# Fitting a minibinder to a RelE/ParE family toxin

A site that mixes acidic side chains with exposed hydrophobic ones poses a double problem: a binder must cover the nonpolar surface while leaving each charge either water or a suitable partner. Here the site belonged to a type II toxin-antitoxin system RelE/ParE family toxin from Hyphomicrobiales, and the binder was a helical protein of 66 residues.

Target sequence: MPSRHVDKFVIVALMLDTRPISWVKGALKAFEAFPAAVQDEILDALTLAADGAMPTAAKPFKGVGGGVFEIAIRHRGDAYRSIYAVQIGEAIWVIDAFQKKSTSGIKTPQVDVDRIKERLKRVQEALR

Starting binder: MTKKEKIVIKFILKAIIILKLIPDKEEREKYYRSSRKILLRAMNEVKSKEVNAFFFLFRRVYRELR

Structure prediction before any mutation:
């Protein structure tokens, strides 16, 4: 039978060639309010993105320039979002996280888009 | 490797040991959730490839135990 145990040195060696994941403070705080299972799914997706892959749960986020993506997770009828950018410095930057209520409509509210734009601008300027 | 990186990695490795020692599924989940919160914040402060890799290991170990 195949072993489930994976040598910790092999796992660490494989991850050393990935970009670290950095969080805007407000994004981390909002993320921490999500159910634990949703947090795990988002972290798994971000790990793939840091390795240079496209997570199956991710799609481009339009209207804010290139290199910005949205992770979408459904959990018990609720929709959760995490917004990340891949072309800011040497890290994957998580810009935002929010829950999308089932009654909130189809498109992202403009206030959320504006927050994402402002946070993206601030991170880009801080890393110039 | 910096002192901050070594401190955080040491805590990650200890957290992995404790996860494996907790036999009750619900208590193991509670420990995982509080530890992950602290470690994610520490990872974001240190911003290190090495810490990120050990944090991934910690999460993988929990998934194999749950």
């Amino acid at each position: 039978m195949p072993s489930r145990h994976v040598d910790k040195f092999v796992i660490v060696a494989l991850m050393l060639d990935t970009r670290p994941i950095s969080w805007v403070k407000g994004a981390l705080k909002a993320f921490e309010a999500f159910p634990a299972a949703v947090q795990d799914e988002i972290l798994d997706a971000l790990t793939l993105a840091a390795d240079g892959a496209m997570p199956t749960a991710a799609k481009p986020f339009k209207g804010v320039g290139g290199g910005v993506f949205e992770i979408a997770i459904r959990h018990r009828g609720d929709a959760y979002r995490s917004i990340y950018a891949v072309q800011i410095g040497e890290a994957i930057w998580v810009i935002d996280a929010f829950q999308k209520k089932s009654t909130s409509g189809i498109k992202t509210p403009q206030v959320d888009v504006d927050r994402i734009k402002e946070r993206l601008k601030r991170v880009q300027e801080a890393l110039r | 490797m910096t002192k901050k990186e070594k401190i955080v990695i040491k805590f990650i490795l200890k957290a992995i040991i404790i996860l494996k020692l907790i036999p009750d599924k619900e208590e193991r989940e509670k420990y995982y959730r509080s530890s992950r919160k602290i470690l994610l914040r520490a990872m974001n402060e240190v911003k290190s490839k090495e810490v990120n890799a050990f944090f991934f290991l910690f999460r993988r170990v929990y998934r194999e135990l749950r």

All structures and changes in binding were computed, and none was measured. Each round made substitutions in the incumbent, the best binder so far, and they were carried forward only where stated.

## Round 1: Tyr32Phe + Leu57Phe

Binder Tyr32 grazed target Asp40, and Leu57 rested against target Lys8 and Ile11. Changing both to phenylalanine was predicted to reduce affinity. Phe32 still grazed Asp40, while Phe57 kept only Ile11, suggesting that a rigid ring fitted there less well.

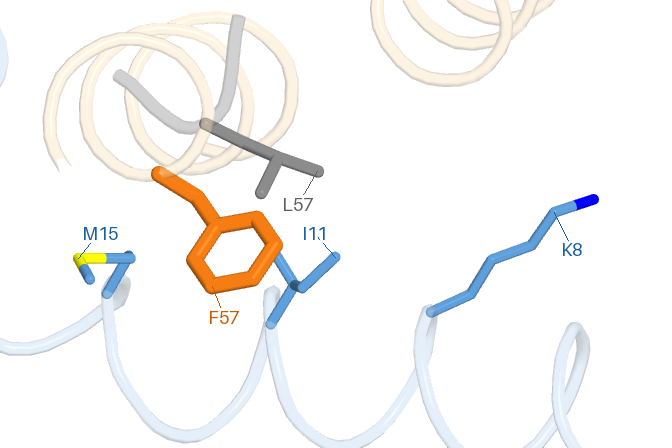
Leu57Phe, with the old side chain gray, the new one orange, and target Lys8, Ile11 and Met15 blue. Here and below, any dashes link polar atoms that lie close in one sampled model; a bond that most other predictions lack is treated as absent in the text.

## Round 2: Lys49Tyr + Asn52Ile

Early in binder helix 3, Lys49 touched target Leu16 and Pro20, and Asn52 also met Pro20. For this variant, modelled binding strength shrank sharply. No reliable bound arrangement emerged, so contacts could not explain the loss.

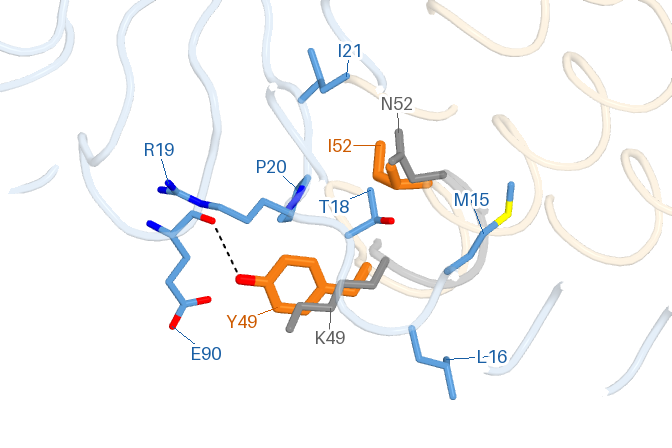
Lys49Tyr + Asn52Ile beside target Leu16, Pro20 and Ile21.

## Round 3: Arg41Asn + Lys47Tyr

Arg41, in binder helix 2, formed a salt bridge with target Glu32, while loop residue Lys47 skimmed target Ser22, Trp23 and Trp93. Following these substitutions, the binder was expected to bind far more weakly. Asn41 hydrogen-bonded to Glu32, and Tyr47 met target Ala91. Giving up the charge pair may have been costly.

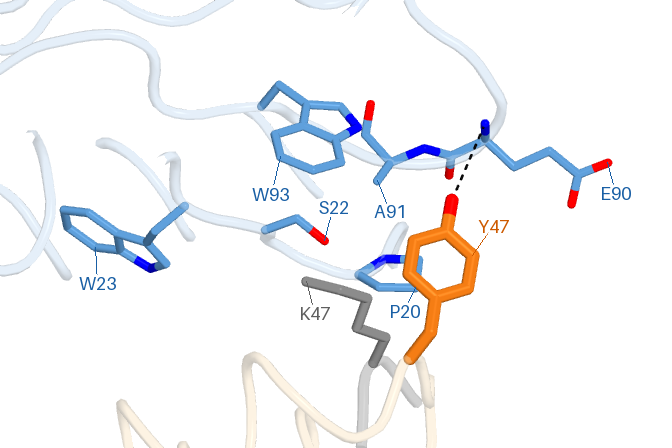
Lys47Tyr near target Ser22, Ala91 and Trp93.

## Round 4: Arg33His + Asn44Ile + Arg59Asn

Binder Arg33 touched target Ala36, Asn44 hydrogen-bonded to the target's Trp23 backbone, and Arg59 engaged target Leu43, Asp44 and Thr47. The modelled complex held much less tightly than the incumbent's. His33 gained a hydrogen bond to target Asp40, but Ile44 lost the backbone bond, Asn59 only brushed Leu43, and the binder shifted. Losing Arg59's salt bridge to Asp44 plausibly contributed.

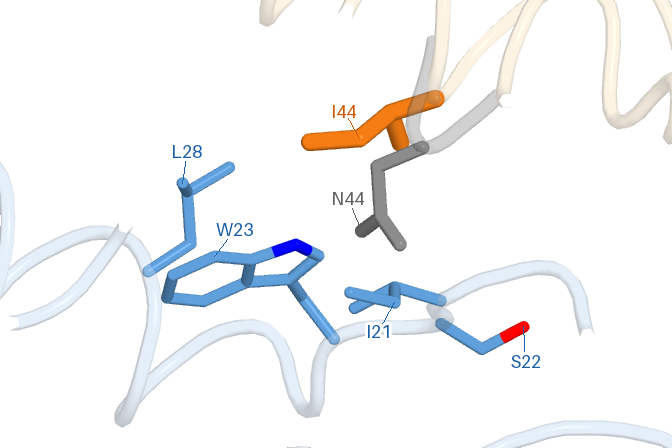
Asn44Ile beside target Trp23 and Leu28.

## Round 5: Arg36Lys + Met43Glu

Binder Arg36 engaged target Gln39, Asp40 and Leu43, whereas Met43 scarcely reached target Ile21 and Trp23. The change was computed to be roughly affinity-neutral. As the binder shifted, Lys36 kept the Asp40 salt bridge and bonded to the target's Ala36 backbone. Glu43 stayed peripheral, so preserving the positive charge at 36 perhaps sufficed.

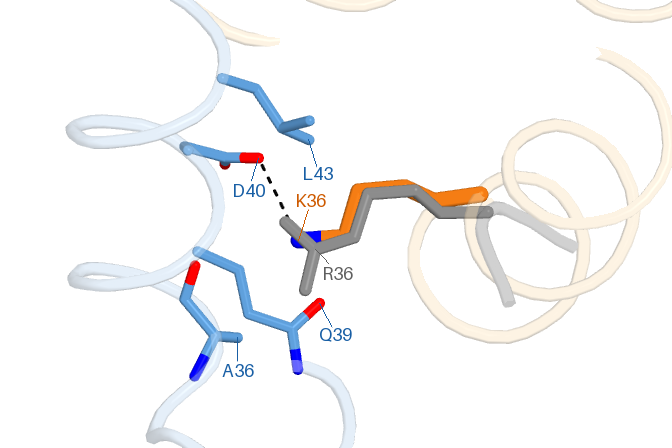
Arg36Lys with target Ala36, Gln39, Asp40 and Leu43.

## Round 6: Lys4Glu + Ile17Glu

Lys4 and Ile17, in binder helix 1, had no lasting contact with the target. Predicted binding strength grew, and this variant became the incumbent. Neither glutamate made a lasting contact either, leaving the gain unexplained.

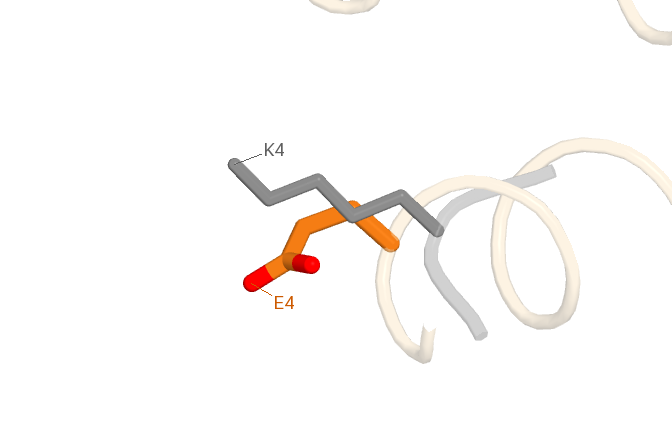
Lys4Glu, with no target residue close enough to draw.

## Round 7: Lys49Tyr + Ala53Phe + Phe56Val

Binder Lys49 bonded to the target's Leu16 backbone, Ala53 nestled among target Val12, Met15 and Leu16, and Phe56 covered target Met15 and Ile21. Afterwards, the binder was predicted to bind much more weakly. Tyr49 lost the bond, Val56 kept only Ile21, and Phe53 reached target Arg19 and Pro20 as the binder moved. Bulk at 53 may have displaced the helix.

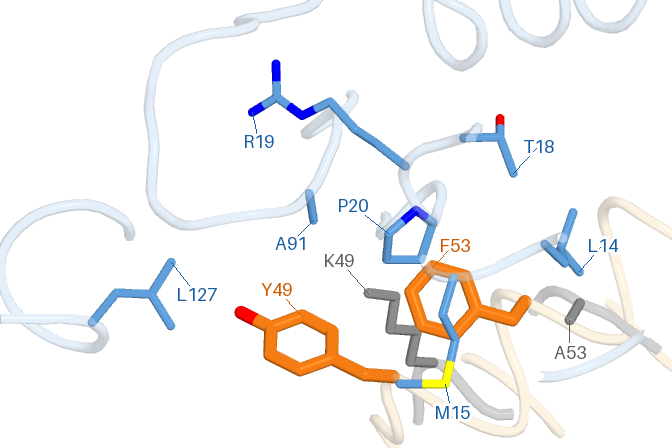
Lys49Tyr + Ala53Phe near target Met15, Arg19 and Pro20.

## Round 8: Lys37Arg + Asn44Thr

Binder Lys37 grazed target Glu32, while Asn44 bonded to the target's Trp23 backbone and touched Leu28 nearby. The computed complex was far less tight than the incumbent's. Arg37 remained marginal, and Thr44 lay against target Lys25 instead. Lost contact with Trp23 seemed the likelier cause.

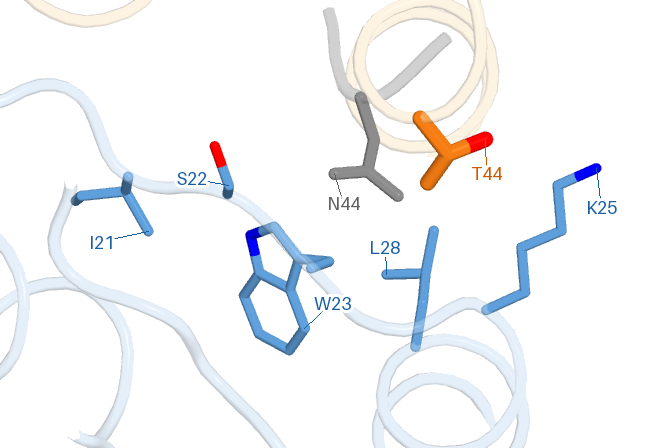
Asn44Thr with target Trp23, Lys25 and Leu28.

## Round 9: Lys37Arg + Ala53Glu

The same Lys37 substitution was paired with a change to binder Ala53, which faced target Val12, Met15 and Leu16. This was predicted to be affinity-reducing. Arg37 again only grazed target Glu32, Glu53 made glancing contacts, and neighbouring packing was lost as the binder shifted. A carboxylate probably suited this nonpolar patch poorly, since shedding its water is costly.

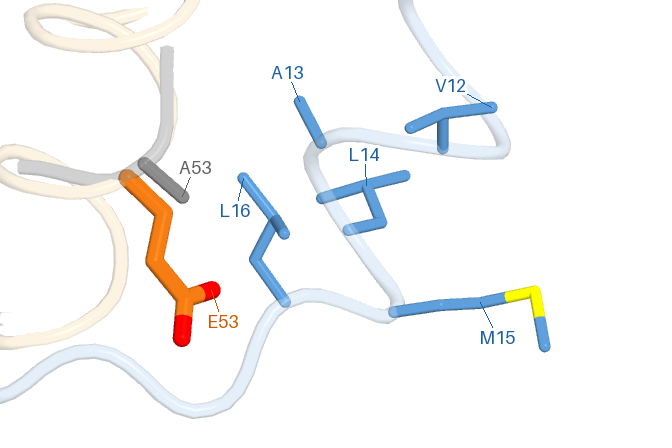
Ala53Glu near target Val12, Met15 and Leu16.

## Round 10: Lys47Gln + Phe54Met + Phe56Tyr

Binder Lys47 skimmed target Ser22, Phe54 touched target Val12, and Phe56 met target Met15 and Ile21. Expected binding strength shrank. Gln47 hydrogen-bonded to Ser22, Met54 retained Val12, and Tyr56 lay against target Ile11, Met15 and Thr47. These reasonable-looking contacts offered no clear explanation.

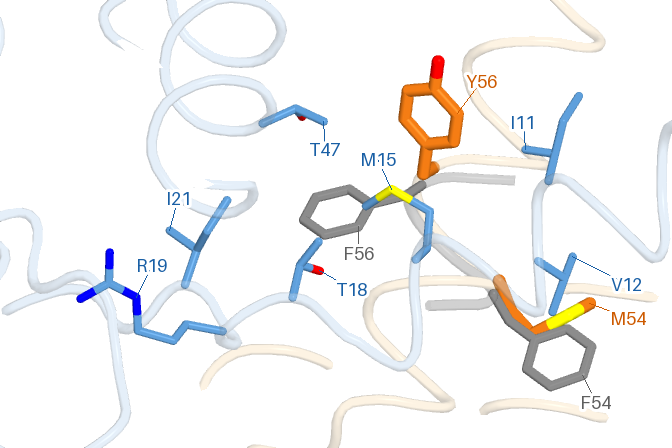
Phe54Met + Phe56Tyr with target Val12, Met15, Ile21 and Thr47.

## Round 11: Lys49Glu + Arg59Lys

Binder Lys49 held the target's Leu16 backbone, and Arg59 lay across target Leu43 to pair with Asp44. Following the substitutions, the binder was modelled as binding far more weakly, and it could not be placed reliably. Either the charge reversal or the loss of arginine's broad guanidinium group could have been responsible.

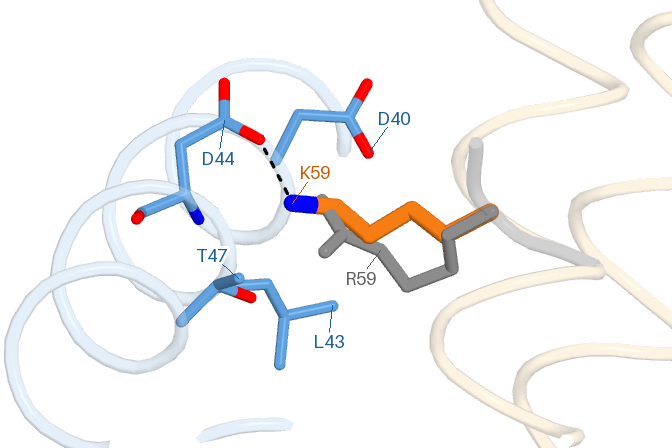
Arg59Lys beside target Asp40, Leu43, Asp44 and Thr47.

## Round 12: Ala53Ser + Leu57Met

Binder Ala53 sat against target Val12, Met15 and Leu16, and Leu57 against target Lys8 and Ile11. The predicted complex held less tightly than the incumbent's. Ser53 hydrogen-bonded to target Thr18 and the Met15 backbone, while Met57 moved onto Met15. The new bonds apparently did not repay the lost hydrophobic packing.

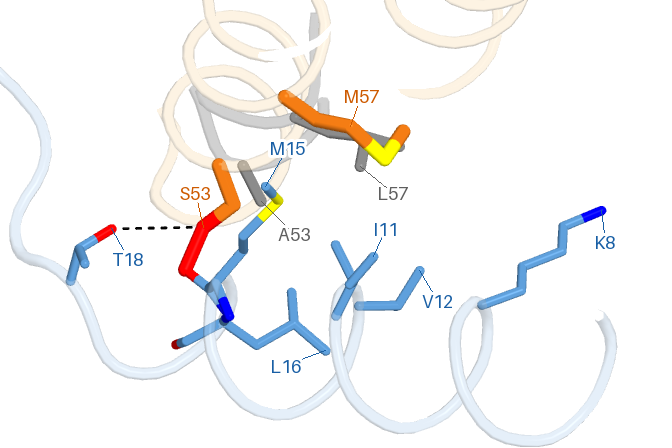
Ala53Ser + Leu57Met near target Ile11, Met15 and Thr18.

## Round 13: Leu13Phe + Asn44Asp + Glu50Ala

Binder Leu13 brushed target Lys8, Asn44 engaged target Trp23 and Leu28, and Glu50 touched target Leu16. The combination was computed to reduce affinity greatly. Asp44 kept the Trp23 backbone bond, but Phe13 and Ala50 contacted little, and helix 3 lost packing as the binder shifted. Placing a charge against Trp23 may have added a penalty.

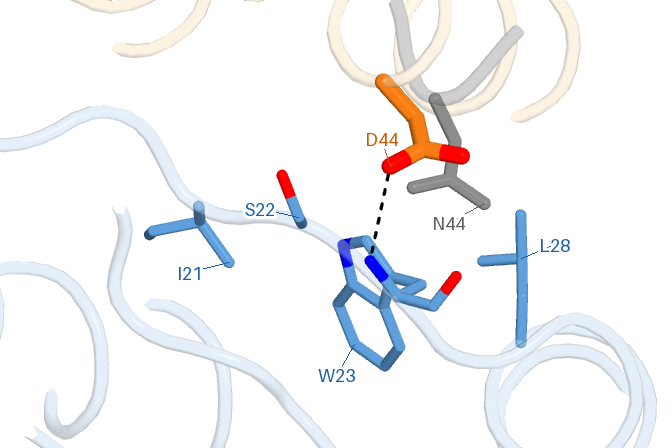
Asn44Asp beside target Trp23 and Leu28.

## Round 14: Glu50Tyr + Asn52Thr + Phe56Ile

Along binder helix 3, Glu50 touched target Leu16, Asn52 met target Pro20 and bonded to the Ile21 backbone, and Phe56 covered target Met15 and Ile21. Predicted binding strength grew, making this variant the incumbent.

Thr52 kept the backbone bond while packing against target Thr18, Pro20 and Ile21. Tyr50 met target Met15, Ile56 reached target Leu14 and Thr47, and binder Phe55 gained target Leu43. Threonine's combination of hydroxyl and methyl plausibly suited a strand edge flanked by nonpolar groups, though its contribution was not isolated.

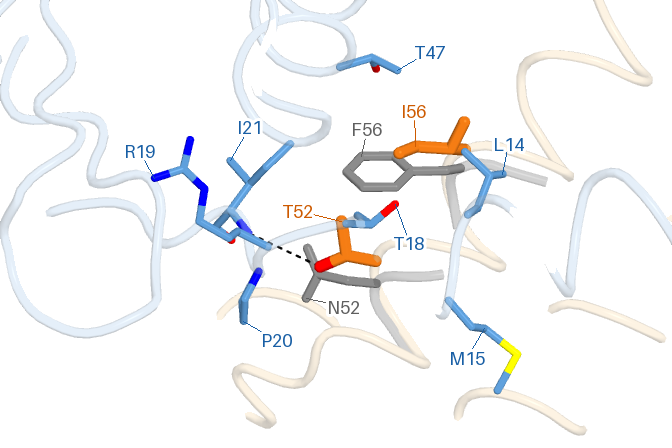
Asn52Thr + Phe56Ile with target Thr18, Pro20, Ile21 and Thr47.

## Round 15: Arg33Asn + Arg36Lys

Both binder arginines paired with target Asp40; Arg33 also touched target Ala36, and Arg36 target Gln39 and Leu43. After the substitutions, the binder was expected to bind more strongly and became the incumbent. Lys36 kept its predecessor's partners, Asn33 largely withdrew, and binder Tyr32 settled against Asp40. Less crowding of positive charges may have helped.

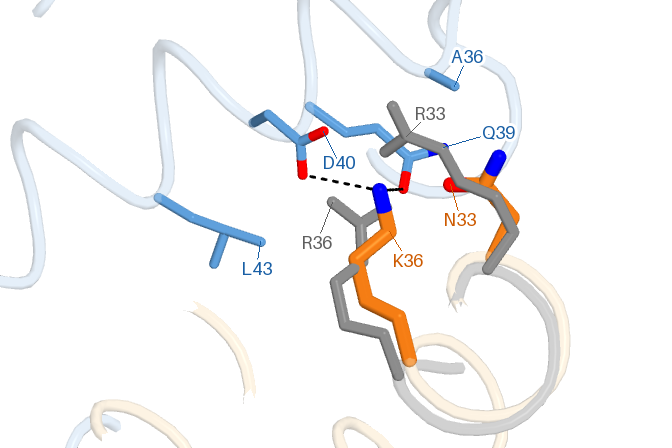
Arg33Asn + Arg36Lys near target Ala36, Gln39, Asp40 and Leu43.

## Round 16: Lys47Glu + Arg63Lys

Binder Lys47 skimmed target Pro20, Ser22 and Trp93, and Arg63 paired with target Asp44. The modelled complex held about as tightly as the incumbent's. Glu47 hydrogen-bonded to Ser22, and Lys63 preserved the salt bridge, suggesting that either cation could serve at 63.

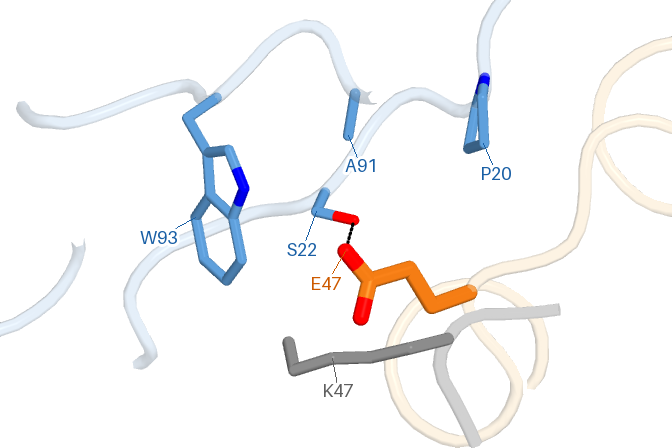
Lys47Glu near target Pro20, Ser22 and Trp93.

## Round 17: Asn44Met + Lys49Ile

Binder Asn44 lay against target Trp23 and bonded to its backbone, while Lys49 touched target Pro20. The change was predicted to be about affinity-neutral. Met44 lost the bond but covered target Trp23, Lys25 and Leu28, and Ile49 met target Thr18, Arg19 and Pro20. Broader packing may have compensated.

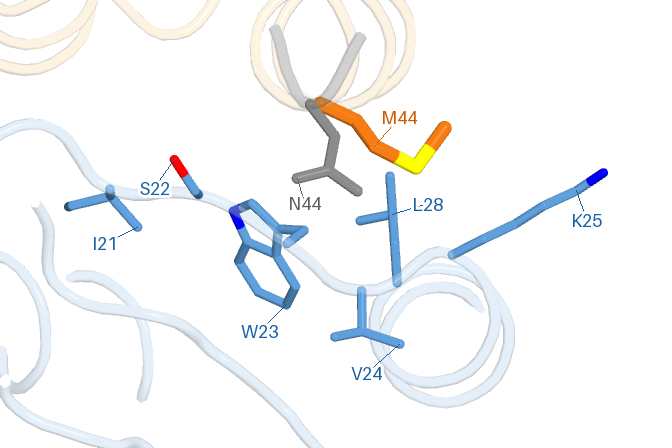
Asn44Met with target Trp23, Lys25 and Leu28.

## Round 18: Ser48Ala + Ile56Tyr + Arg59Ala

Binder Ser48 grazed target Pro20, Ile56 touched target Thr47, and Arg59 bridged target Asp40 and Asp44. Computed binding strength fell steeply. Neither alanine held a contact, Tyr56 spread onto target Ile21 and Leu43, and a shift took binder Leu40 off target Trp23. Both the missing salt bridges and the larger ring were plausible causes.

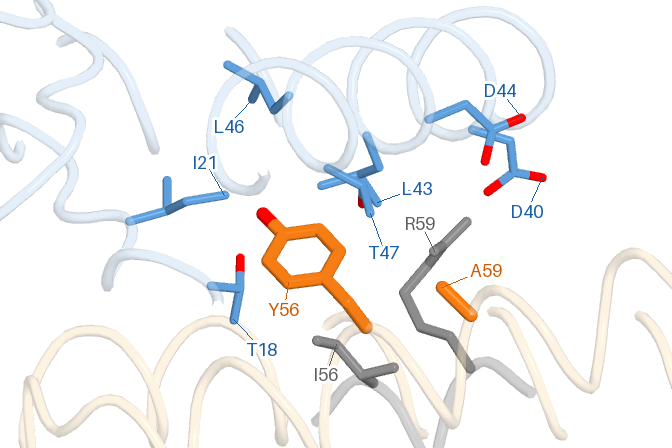
Ile56Tyr + Arg59Ala beside target Asp40, Leu43, Asp44 and Thr47.

## Round 19: Tyr32His + Ser48Gln + Thr52Trp

Binder Tyr32 hydrogen-bonded to target Asp40, Ser48 grazed target Pro20, and Thr52 bonded to the target's Ile21 backbone. Following these substitutions, the binder was predicted to bind more weakly. Both bonds disappeared, Gln48 stayed peripheral, and Trp52 lay against target Ile21 and Leu43. Its bulk perhaps explained why binder Leu40 lost target Trp23.

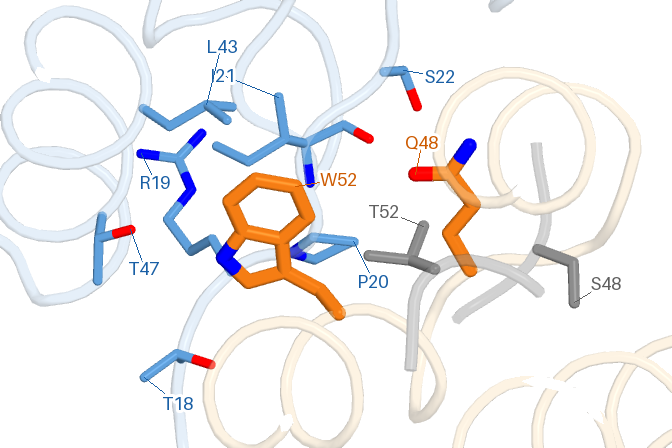
Ser48Gln + Thr52Trp near target Pro20, Ile21 and Leu43.

## The resulting design

The best design came from round 15 and carried Lys4Glu + Ile17Glu + Arg33Asn + Arg36Lys + Glu50Tyr + Asn52Thr + Phe56Ile. It was predicted to bind far better than the starting binder, through a confidently modelled interface.

Final binder: MTKEEKIVIKFILKAIEILKLIPDKEEREKYYNSSKKILLRAMNEVKSKYVTAFFILFRRVYRELR

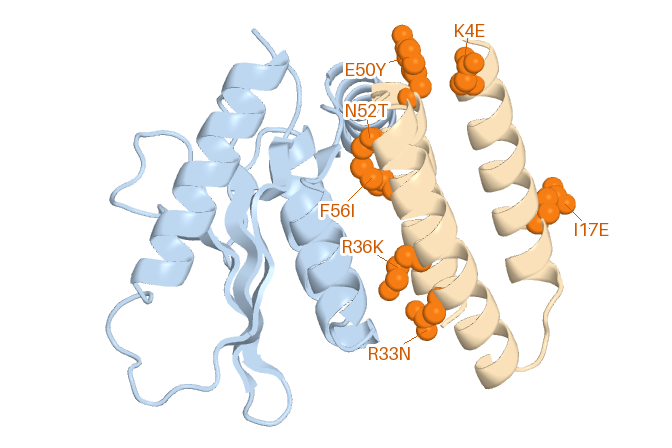
The final complex, with the target pale blue, the binder pale orange, and side chains that differ from the start as orange spheres.

## What this target wanted

Because substitutions always came in groups, preferences at single positions remained inferences. Opposite the target's acids, the predictions favored positive side chains: binder Lys36 for Asp40, Arg41 for Glu32, Arg59 for Asp40 and Asp44, and arginine or lysine at 63 for Asp44. Every variant that replaced Arg59 fared far worse.

Along the target's strand, they favored compact, neutral hydrogen-bonding residues, with binder Thr52 at the Ile21 backbone and Asn44 at the Trp23 backbone, although Met44 was tolerated alongside Ile49. Nonpolar cover came from binder Leu40 on target Trp23 and Phe31, Phe55 on target Leu43, and Ile56 on target Thr47.

The predictions disfavored variants with a larger or more polar residue at binder position 53, tryptophan at 52, tyrosine at 49 or 56, or a negative charge at 44 or 49. They generally favored keeping the existing packing and salt bridges over gaining a hydrogen bond at their expense.